# Antibody substitutions at a thioredoxin interface

Target, bacterial thioredoxin: MAQDITDASFQAEVIESSEPVLVDFWAPWCGPCRAVSPVLEEIASEHQLRVVKVNVDENQQTAAQYGVLSLPTMILFKDGVEAAKVIGAYPKKKLVAQLALGG

Starting antibody Fv: VH: QVQLVQSGAEVKKPGSSVKVSCKASGYGFYIYLINWVRQAPGQGLEWIGQINRYSGTTNYNAKFQGRVTITVDKSTTTAYMELSSLRSEDTAVYFCAGDVTGPDLVLLDYWGQGTTVTVSS VL: DIQMTQSPSSLSASVGDRVTITCKASQDIDEGLAWYQQKPGKAPKFLIYYADILNWGVPDRFSGSGSGTDFTLTISSLQPEDFATYFCQQSKNYPLTFGQGTKLEIK

Predicted starting complex, target first:
Amino acid sequence: MAQDITDASFQAEVIESSEPVLVDFWAPWCGPCRAVSPVLEEIASEHQLRVVKVNVDENQQTAAQYGVLSLPTMILFKDGVEAAKVIGAYPKKKLVAQLALGG
Amino acid sequence: QVQLVQSGAEVKKPGSSVKVSCKASGYGFYIYLINWVRQAPGQGLEWIGQINRYSGTTNYNAKFQGRVTITVDKSTTTAYMELSSLRSEDTAVYFCAGDVTGPDLVLLDYWGQGTTVTVSS
Amino acid sequence: DIQMTQSPSSLSASVGDRVTITCKASQDIDEGLAWYQQKPGKAPKFLIYYADILNWGVPDRFSGSGSGTDFTLTISSLQPEDFATYFCQQSKNYPLTFGQGTKLEIK
């Protein structure tokens, strides 16, 4: 159940979060972005990880701040800093591995 | 919406050059790689090369070595493919195709309408 | 260069039939395979990537499978709009290469 995050809410919801937050940078016209979205929700449920979405068409300041040049881009934040980054709509096992969630 | 719009059909003589344009409009801002693919009449698809829209780095199919140049105008989000020393076997529909997913997954997500290039004497 | 060989080169089937198209790579490409649909006079349409992941908006009657060198595209119940030529493409190594295509005729 991924919450939509905006340029206005990113600081409070992601940077100031006391819990890890996986941010999905996406756009409605991006087919692979939409294909990966349910996979990210599965990962969130299985790892008790908060997942939020930033629509880059509507939130260009946040996309620019984190250098989002291709879609989808997923960034895992821990204590307000980037802990992992994945660019591309991969299968679940590869996403879990690249986000270092399997421990 | 992401749209790729290509320049119009060309008729060329052997030995000449052709330069085809491919303009990304709408949300084409996030196209990471611009690829060029051709299709000769009744034939399959053949990859010519690509350009990274951000770095300008190119990668060409060795088959076209020395004859192809791919460039991008970052300010207009327009890519160009120039093919020189044209031969009759270069007669084909030339497509540009955009990849938004980054360097590790080369996906041809969005395609231009195609540009017919006819090489005849 | 990695050669991609599709089979069959063409086939005819009826609406409602199950159709399978195969694609064989000349060397191991892991799951680095995509499928495209092309109708006459049109650009190819992106269907499947990473061997088995459907692009958004592609009907679920389409499915892909395979890993390594052997891959299949399956259409579980053919519809009239599925008449087209289908291409596989590998993206493991440059140059990117395509299969020669499979023409699907619906009769």

The site spans thioredoxin's Trp29–Ala35 stretch, the Val68–Leu71 loop and Ile87–Lys94, offering hydrophobic surface and exposed backbone. Antibody residues are marked VH or VL and numbered sequentially along each chain; unmarked residues are thioredoxin's. All structures and outcomes are computed, not measured. Each variant is built on, and compared with, the current lead.

## VL Y49F

Q: What does removing this framework hydroxyl do?

A: The variant ranks better and becomes the current lead. VL Phe49 gives up the hydrogen bond to Ala89's backbone, keeps packing against Pro32 and Ala89, and adds Ala35. This nonpolar patch seems to suit a plain ring.

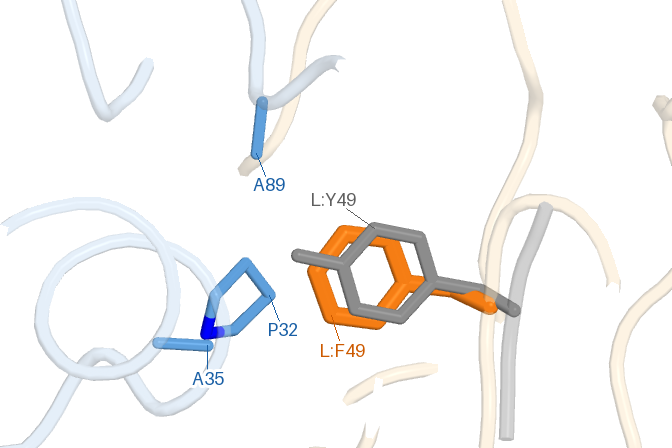
VL Y49F beside Pro32, Ala35 and Ala89, with the old side chain gray, the new orange and target residues blue. In every panel, a dashed line is a polar contact in that particular model; the description keeps to bonds found in a majority of the models.

## VL G32L + N93E

Q: Do these CDR-L1 and CDR-L3 substitutions matter?

A: Together they are predicted to be beneficial and are kept. Neither position steadily touches thioredoxin before or after. VH Leu105 picks up Tyr90, but the contacts offer no clear explanation.

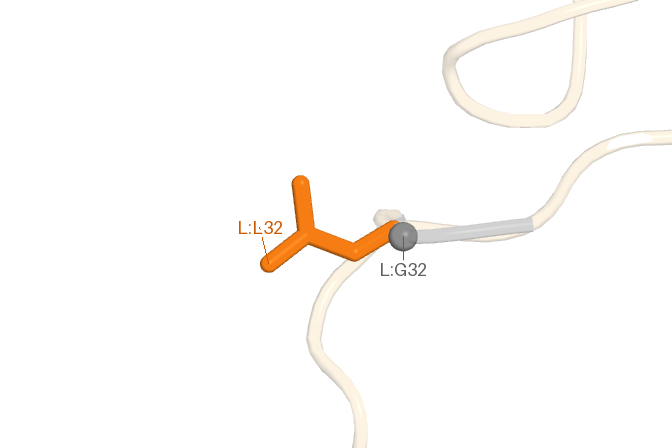
VL G32L, with no target residue close enough to draw.

## VH P103D + VL F49Y

Q: How does a CDR-H3 aspartate fare with the hydroxyl restored?

A: The variant ranks far worse. VH Asp103 meets Gly88 and Tyr90, whereas proline only grazed Ile87. VL Tyr49 loses Ala35, and VL Tyr50 its hydrogen bond to Lys94. Either substitution could be responsible.

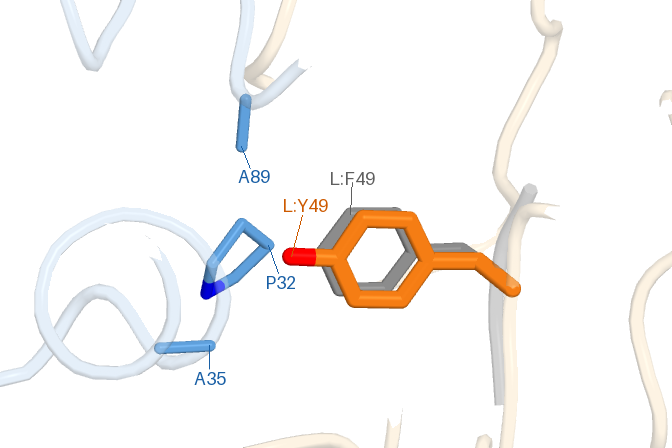
VL F49Y beside Pro32, Ala35 and Ala89.

## VL I53Y

Q: What follows from a larger CDR-L2 side chain?

A: Predicted binding is much weaker. Tyrosine retains isoleucine's Tyr90 and Pro91 contacts and adds Ala35, but the VL Tyr50–Lys94 hydrogen bond disappears. The polar-tipped ring may unsettle its neighbors.

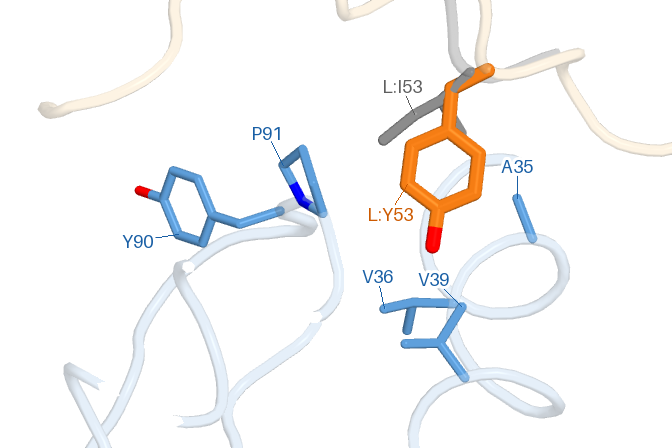
VL I53Y near Ala35, Val36, Tyr90 and Pro91.

## VL N55R

Q: What does a positive charge do here in CDR-L2?

A: It is expected to reduce affinity sharply. Arginine touches Gly31 as asparagine did, but VH Tyr32 loses Leu69 and Ser70, and VH Leu105 loses Tyr90. The long side chain may shift the whole Fv.

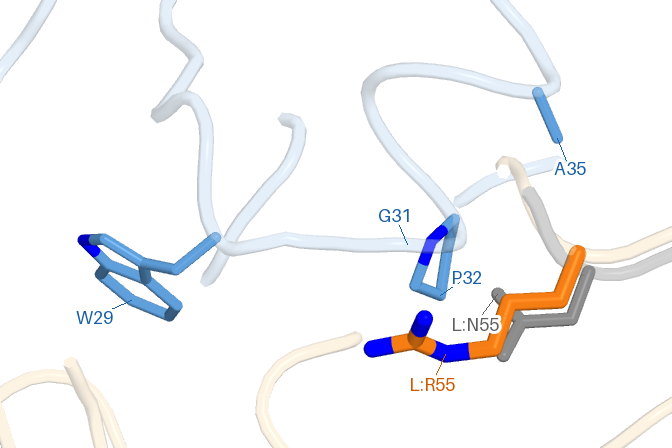
VL N55R near Trp29, Gly31, Pro32 and Ala35.

## VL F49L

Q: Can leucine replace the framework ring?

A: This variant ranks far worse. No reliable binding arrangement emerges, so its contacts are unknown. Leucine may cover Pro32, Ala35 and Ala89 less well than phenylalanine.

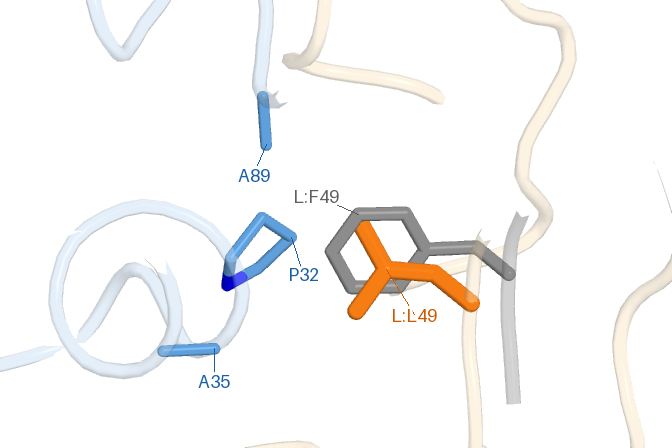
VL F49L beside Pro32, Ala35 and Ala89.

## VH G102K + VL D52S

Q: What happens when CDR-H3 gains a charge and CDR-L2 loses one?

A: The pair is predicted to be strongly deleterious. VH Lys102 only brushes Ser70 and Ile87, like glycine, and VL position 52 still lacks steady contact. VH Asp104 gains a hydrogen bond to Tyr90, while VH Tyr32 loses Leu69 and VH Leu105 loses Tyr90. The cause is unclear.

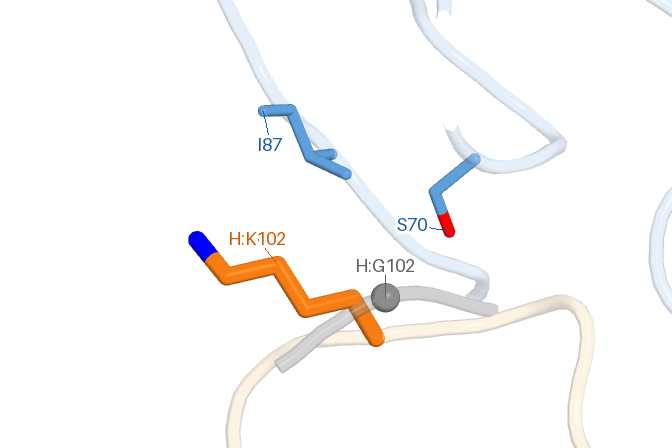
VH G102K near Ser70 and Ile87.

## VH Y54K + G102N

Q: How do polar replacements in CDR-H2 and CDR-H3 fare?

A: The variant is predicted to bind much more weakly. VH Tyr54 packed against Leu69 and hydrogen-bonded to its backbone; lysine hardly reaches it. VH Asn102 remains marginal, like glycine. Losing the tyrosine is a plausible cause, though it is not isolated.

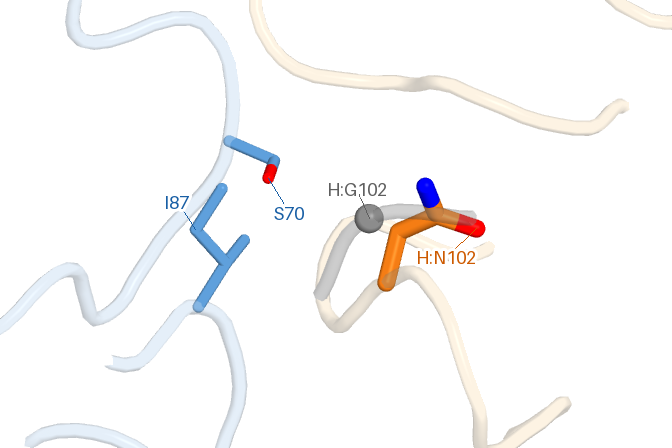
VH G102N near Ser70 and Ile87.

## VH D109V + VL N55R

Q: What if the CDR-L2 arginine accompanies a CDR-H3 valine?

A: The combination ranks far worse, and its placement is uncertain. Previously VH Asp109 skimmed Pro32 and VL Asn55 touched Gly31. Arginine alone already ranks poorly, so valine's effect is unknown.

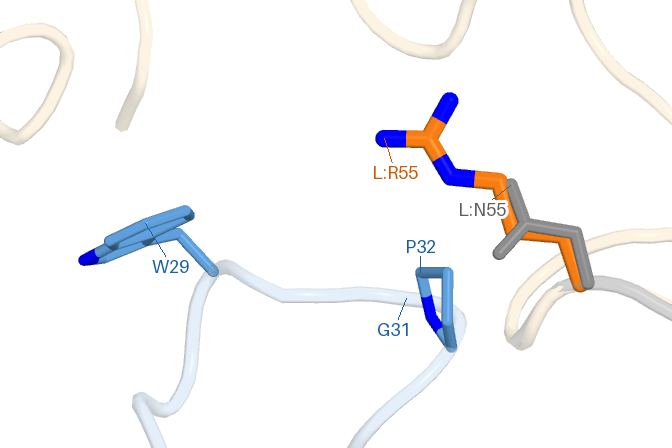
VL N55R laid onto the earlier design's pose, near Trp29, Gly31 and Pro32.

## VH D109Y

Q: What about a ring at this CDR-H3 position?

A: A large drop in affinity is expected. Tyrosine packs against Gly31 and Pro32, beyond aspartate's glancing touch. However, VH Val100 trades Trp29 for Pro32 and a Ser70 hydrogen bond, and VH Tyr32 loses Leu69 and Ser70. The aspartate may help shape the loop.

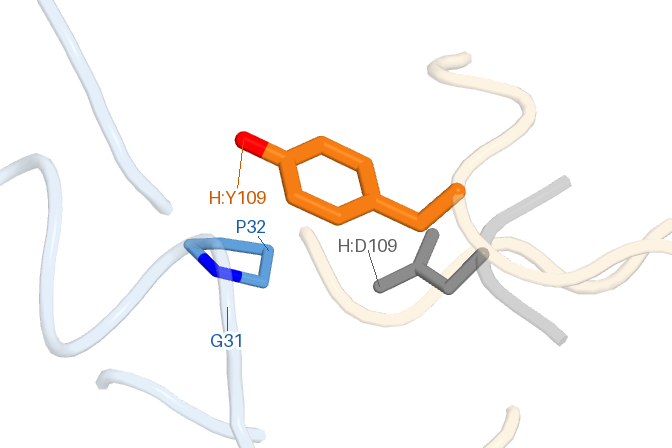
VH D109Y beside Gly31 and Pro32.

## VH P103G

Q: What does swapping CDR-H3's proline for glycine do?

A: It is expected to enhance affinity, giving a new current lead. Glycine, like proline, scarcely touches thioredoxin, but its neighbors engage. VH Gly102 makes a backbone hydrogen bond to Ser70, and VH Asp104 makes one to Tyr90 plus a salt bridge with Lys94. Flexibility probably allows this, outweighing lost packing by VH Tyr30 on Leu69 and VH Leu105 on Tyr90.

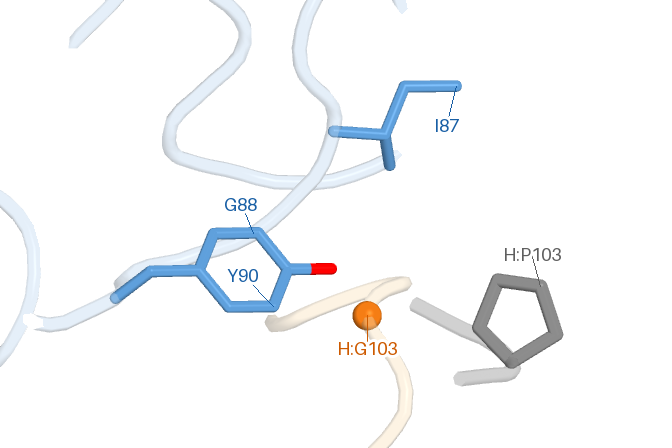
VH P103G near Ile87, Gly88 and Tyr90, with the old binder laid onto the new pose.

## VL F49L

Q: How does leucine fare alongside the altered CDR-H3?

A: It ranks worse. Phenylalanine's packing on Pro32, Ala35 and Ala89 dwindles to a faint touch on Ala89, and VL Asn55 loses Gly31. Hydrophobicity without the ring's reach seems insufficient.

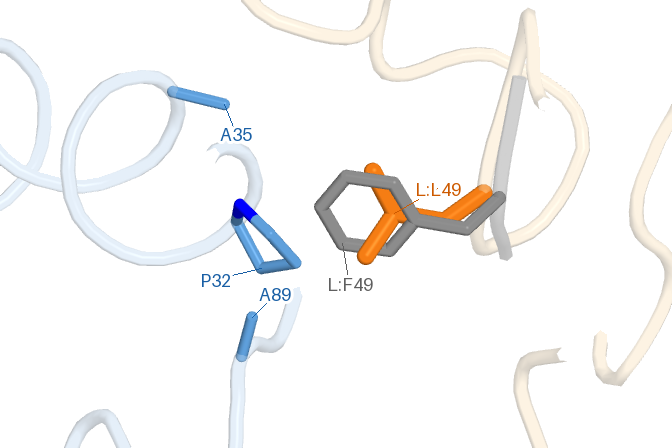
VL F49L beside Pro32, Ala35 and Ala89.

## VH Y30I + Y32N

Q: Can smaller residues replace these CDR-H1 tyrosines?

A: The variant is predicted to bind more weakly. VH Ile30 keeps Trp29 and Leu71 but loses Val56 and Val68, while VH Asn32 nearly lets go of Leu69 and Ser70. Reduced hydrophobic coverage is a likely cost.

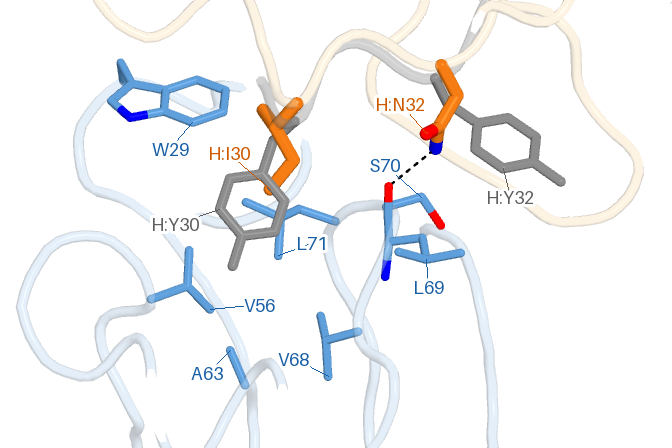
VH Y30I + Y32N near Trp29, Val56, Val68, Leu69, Ser70 and Leu71.

## VH Y30H + VL I53F

Q: What comes of a smaller CDR-H1 ring and a new CDR-L2 ring?

A: The pair is predicted to be neutral and is not kept. VH His30 holds Trp29 and hydrogen-bonds to Asp57, but loses Val56, Val68 and Leu71. VL Phe53 extends from Pro91 to Ala35, Val36 and Tyr90. Gains and losses may cancel.

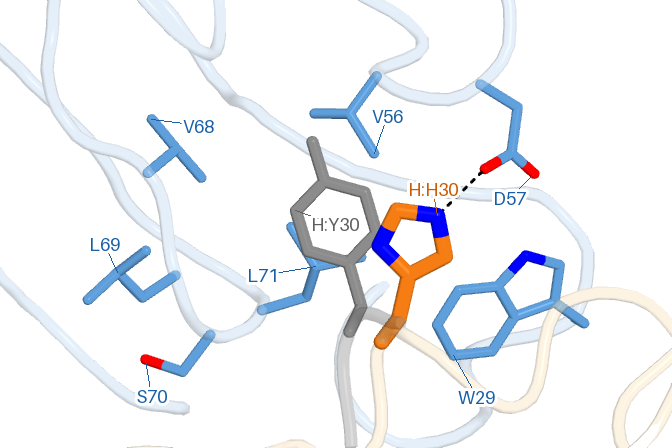
VH Y30H near Trp29, Val56, Asp57, Val68 and Leu71.

## VH T101F

Q: What does extra bulk do in the middle of CDR-H3?

A: It is predicted to be strongly deleterious. Phenylalanine adds Pro72, Gly88 and Ala89 to threonine's Pro32 contact, but the VH Gly102–Ser70 and VL Tyr50–Lys94 hydrogen bonds vanish. The ring may wedge these partners apart.

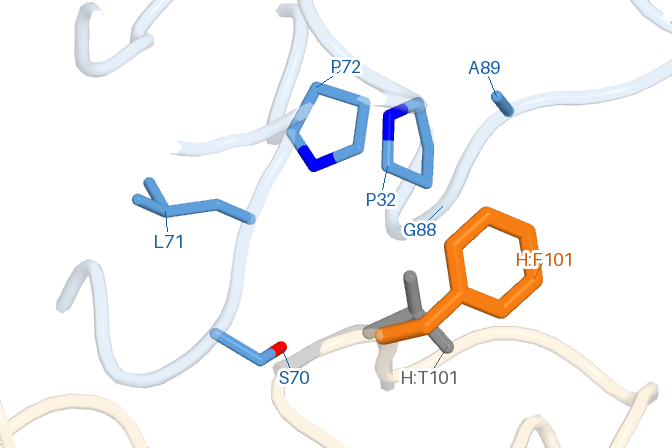
VH T101F near Pro32, Pro72, Gly88 and Ala89.

## VH L105E + Y110H

Q: How do glutamate and histidine fare late in CDR-H3?

A: The variant is predicted to bind more tightly and becomes the current lead. VH His110 preserves tyrosine's packing and backbone hydrogen bond with Trp29. VH Glu105, like leucine, has no steady contact. VH Asp104 adds packing on Tyr90, but neither substitution can be credited alone.

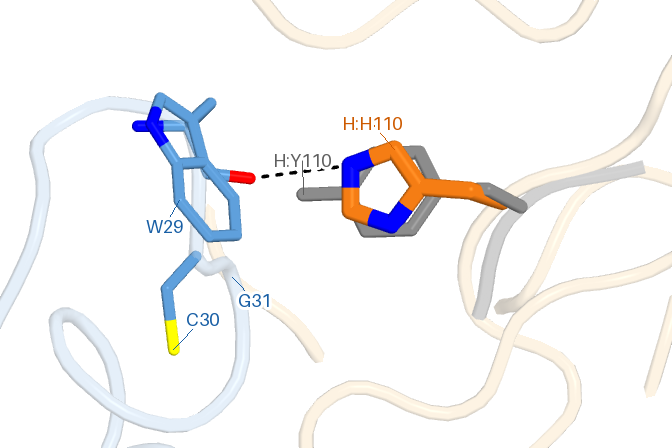
VH Y110H beside Trp29, Cys30 and Gly31.

## VH Y27N

Q: What happens when this CDR-H1 ring becomes an amide?

A: The variant ranks about the same, leaving the current lead in place. Packing on Trp29 and Asp57 gives way to a hydrogen bond with Asp57, apparently an even trade.

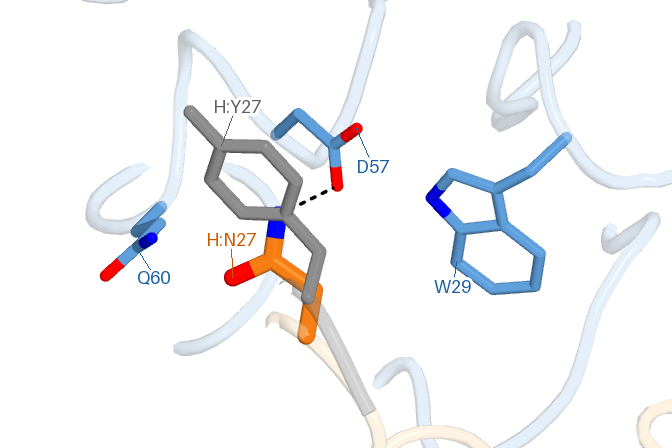
VH Y27N near Trp29, Asp57 and Gln60.

## VH H110Y + VL F49Y

Q: What does restoring both original tyrosines do?

A: It is expected to reduce affinity. VH Tyr110 engages Trp29 as histidine did, while VL position 49 and VL Phe46 both lose Pro32. This fits the earlier preference for VL Phe49, although VH position 110 may contribute.

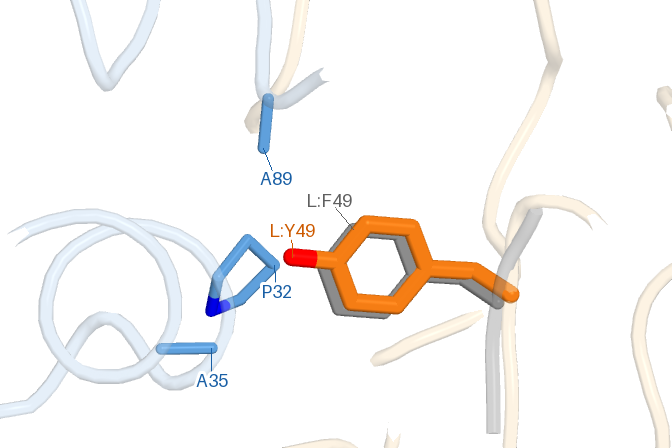
VL F49Y beside Pro32, Ala35 and Ala89.

## The final design

The best design carries VH P103G + L105E + Y110H and VL G32L + Y49F + N93E. It ranks far better than the start, with a confidently predicted interface.

Final sequence: VH: QVQLVQSGAEVKKPGSSVKVSCKASGYGFYIYLINWVRQAPGQGLEWIGQINRYSGTTNYNAKFQGRVTITVDKSTTTAYMELSSLRSEDTAVYFCAGDVTGGDEVLLDHWGQGTTVTVSS VL: DIQMTQSPSSLSASVGDRVTITCKASQDIDELLAWYQQKPGKAPKFLIFYADILNWGVPDRFSGSGSGTDFTLTISSLQPEDFATYFCQQSKEYPLTFGQGTKLEIK

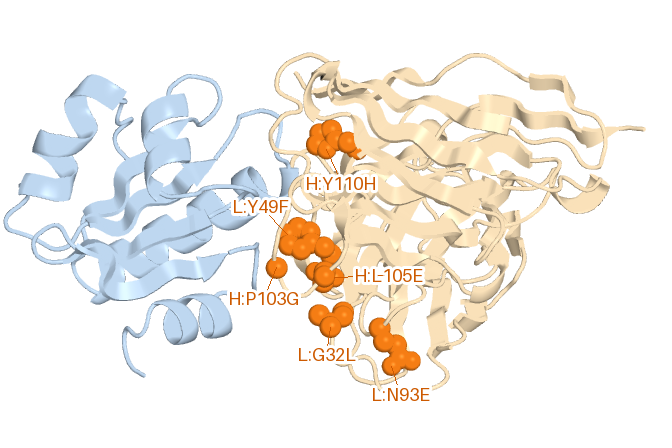
The final complex, with thioredoxin pale blue, the antibody pale orange and side chains that differ from the start as orange spheres.

## What this target wants

The predictions favor phenylalanine at VL 49, covering Pro32, Ala35 and Ala89. They also favor glycine at VH 103, which appears to let VH Gly102 reach Ser70 and VH Asp104 reach Tyr90 and Lys94. Hydrogen bonds from VL Tyr50 to Lys94 and VH Val100 to Leu71's backbone complete this central region.

Rings cover the remaining hydrophobic surface: VH Tyr27, Tyr30 and His110 surround Trp29, while VH Tyr32 and Tyr54 hold Leu69. VH 27 also tolerates asparagine; replacements for the other rings are harder to judge because they come in pairs.

The predictions disfavor leucine or tyrosine at VL 49, tyrosine at VL 53, arginine at VL 55, and bulky rings at VH 101 or 109. Added packing is a poor guide when it displaces existing contacts.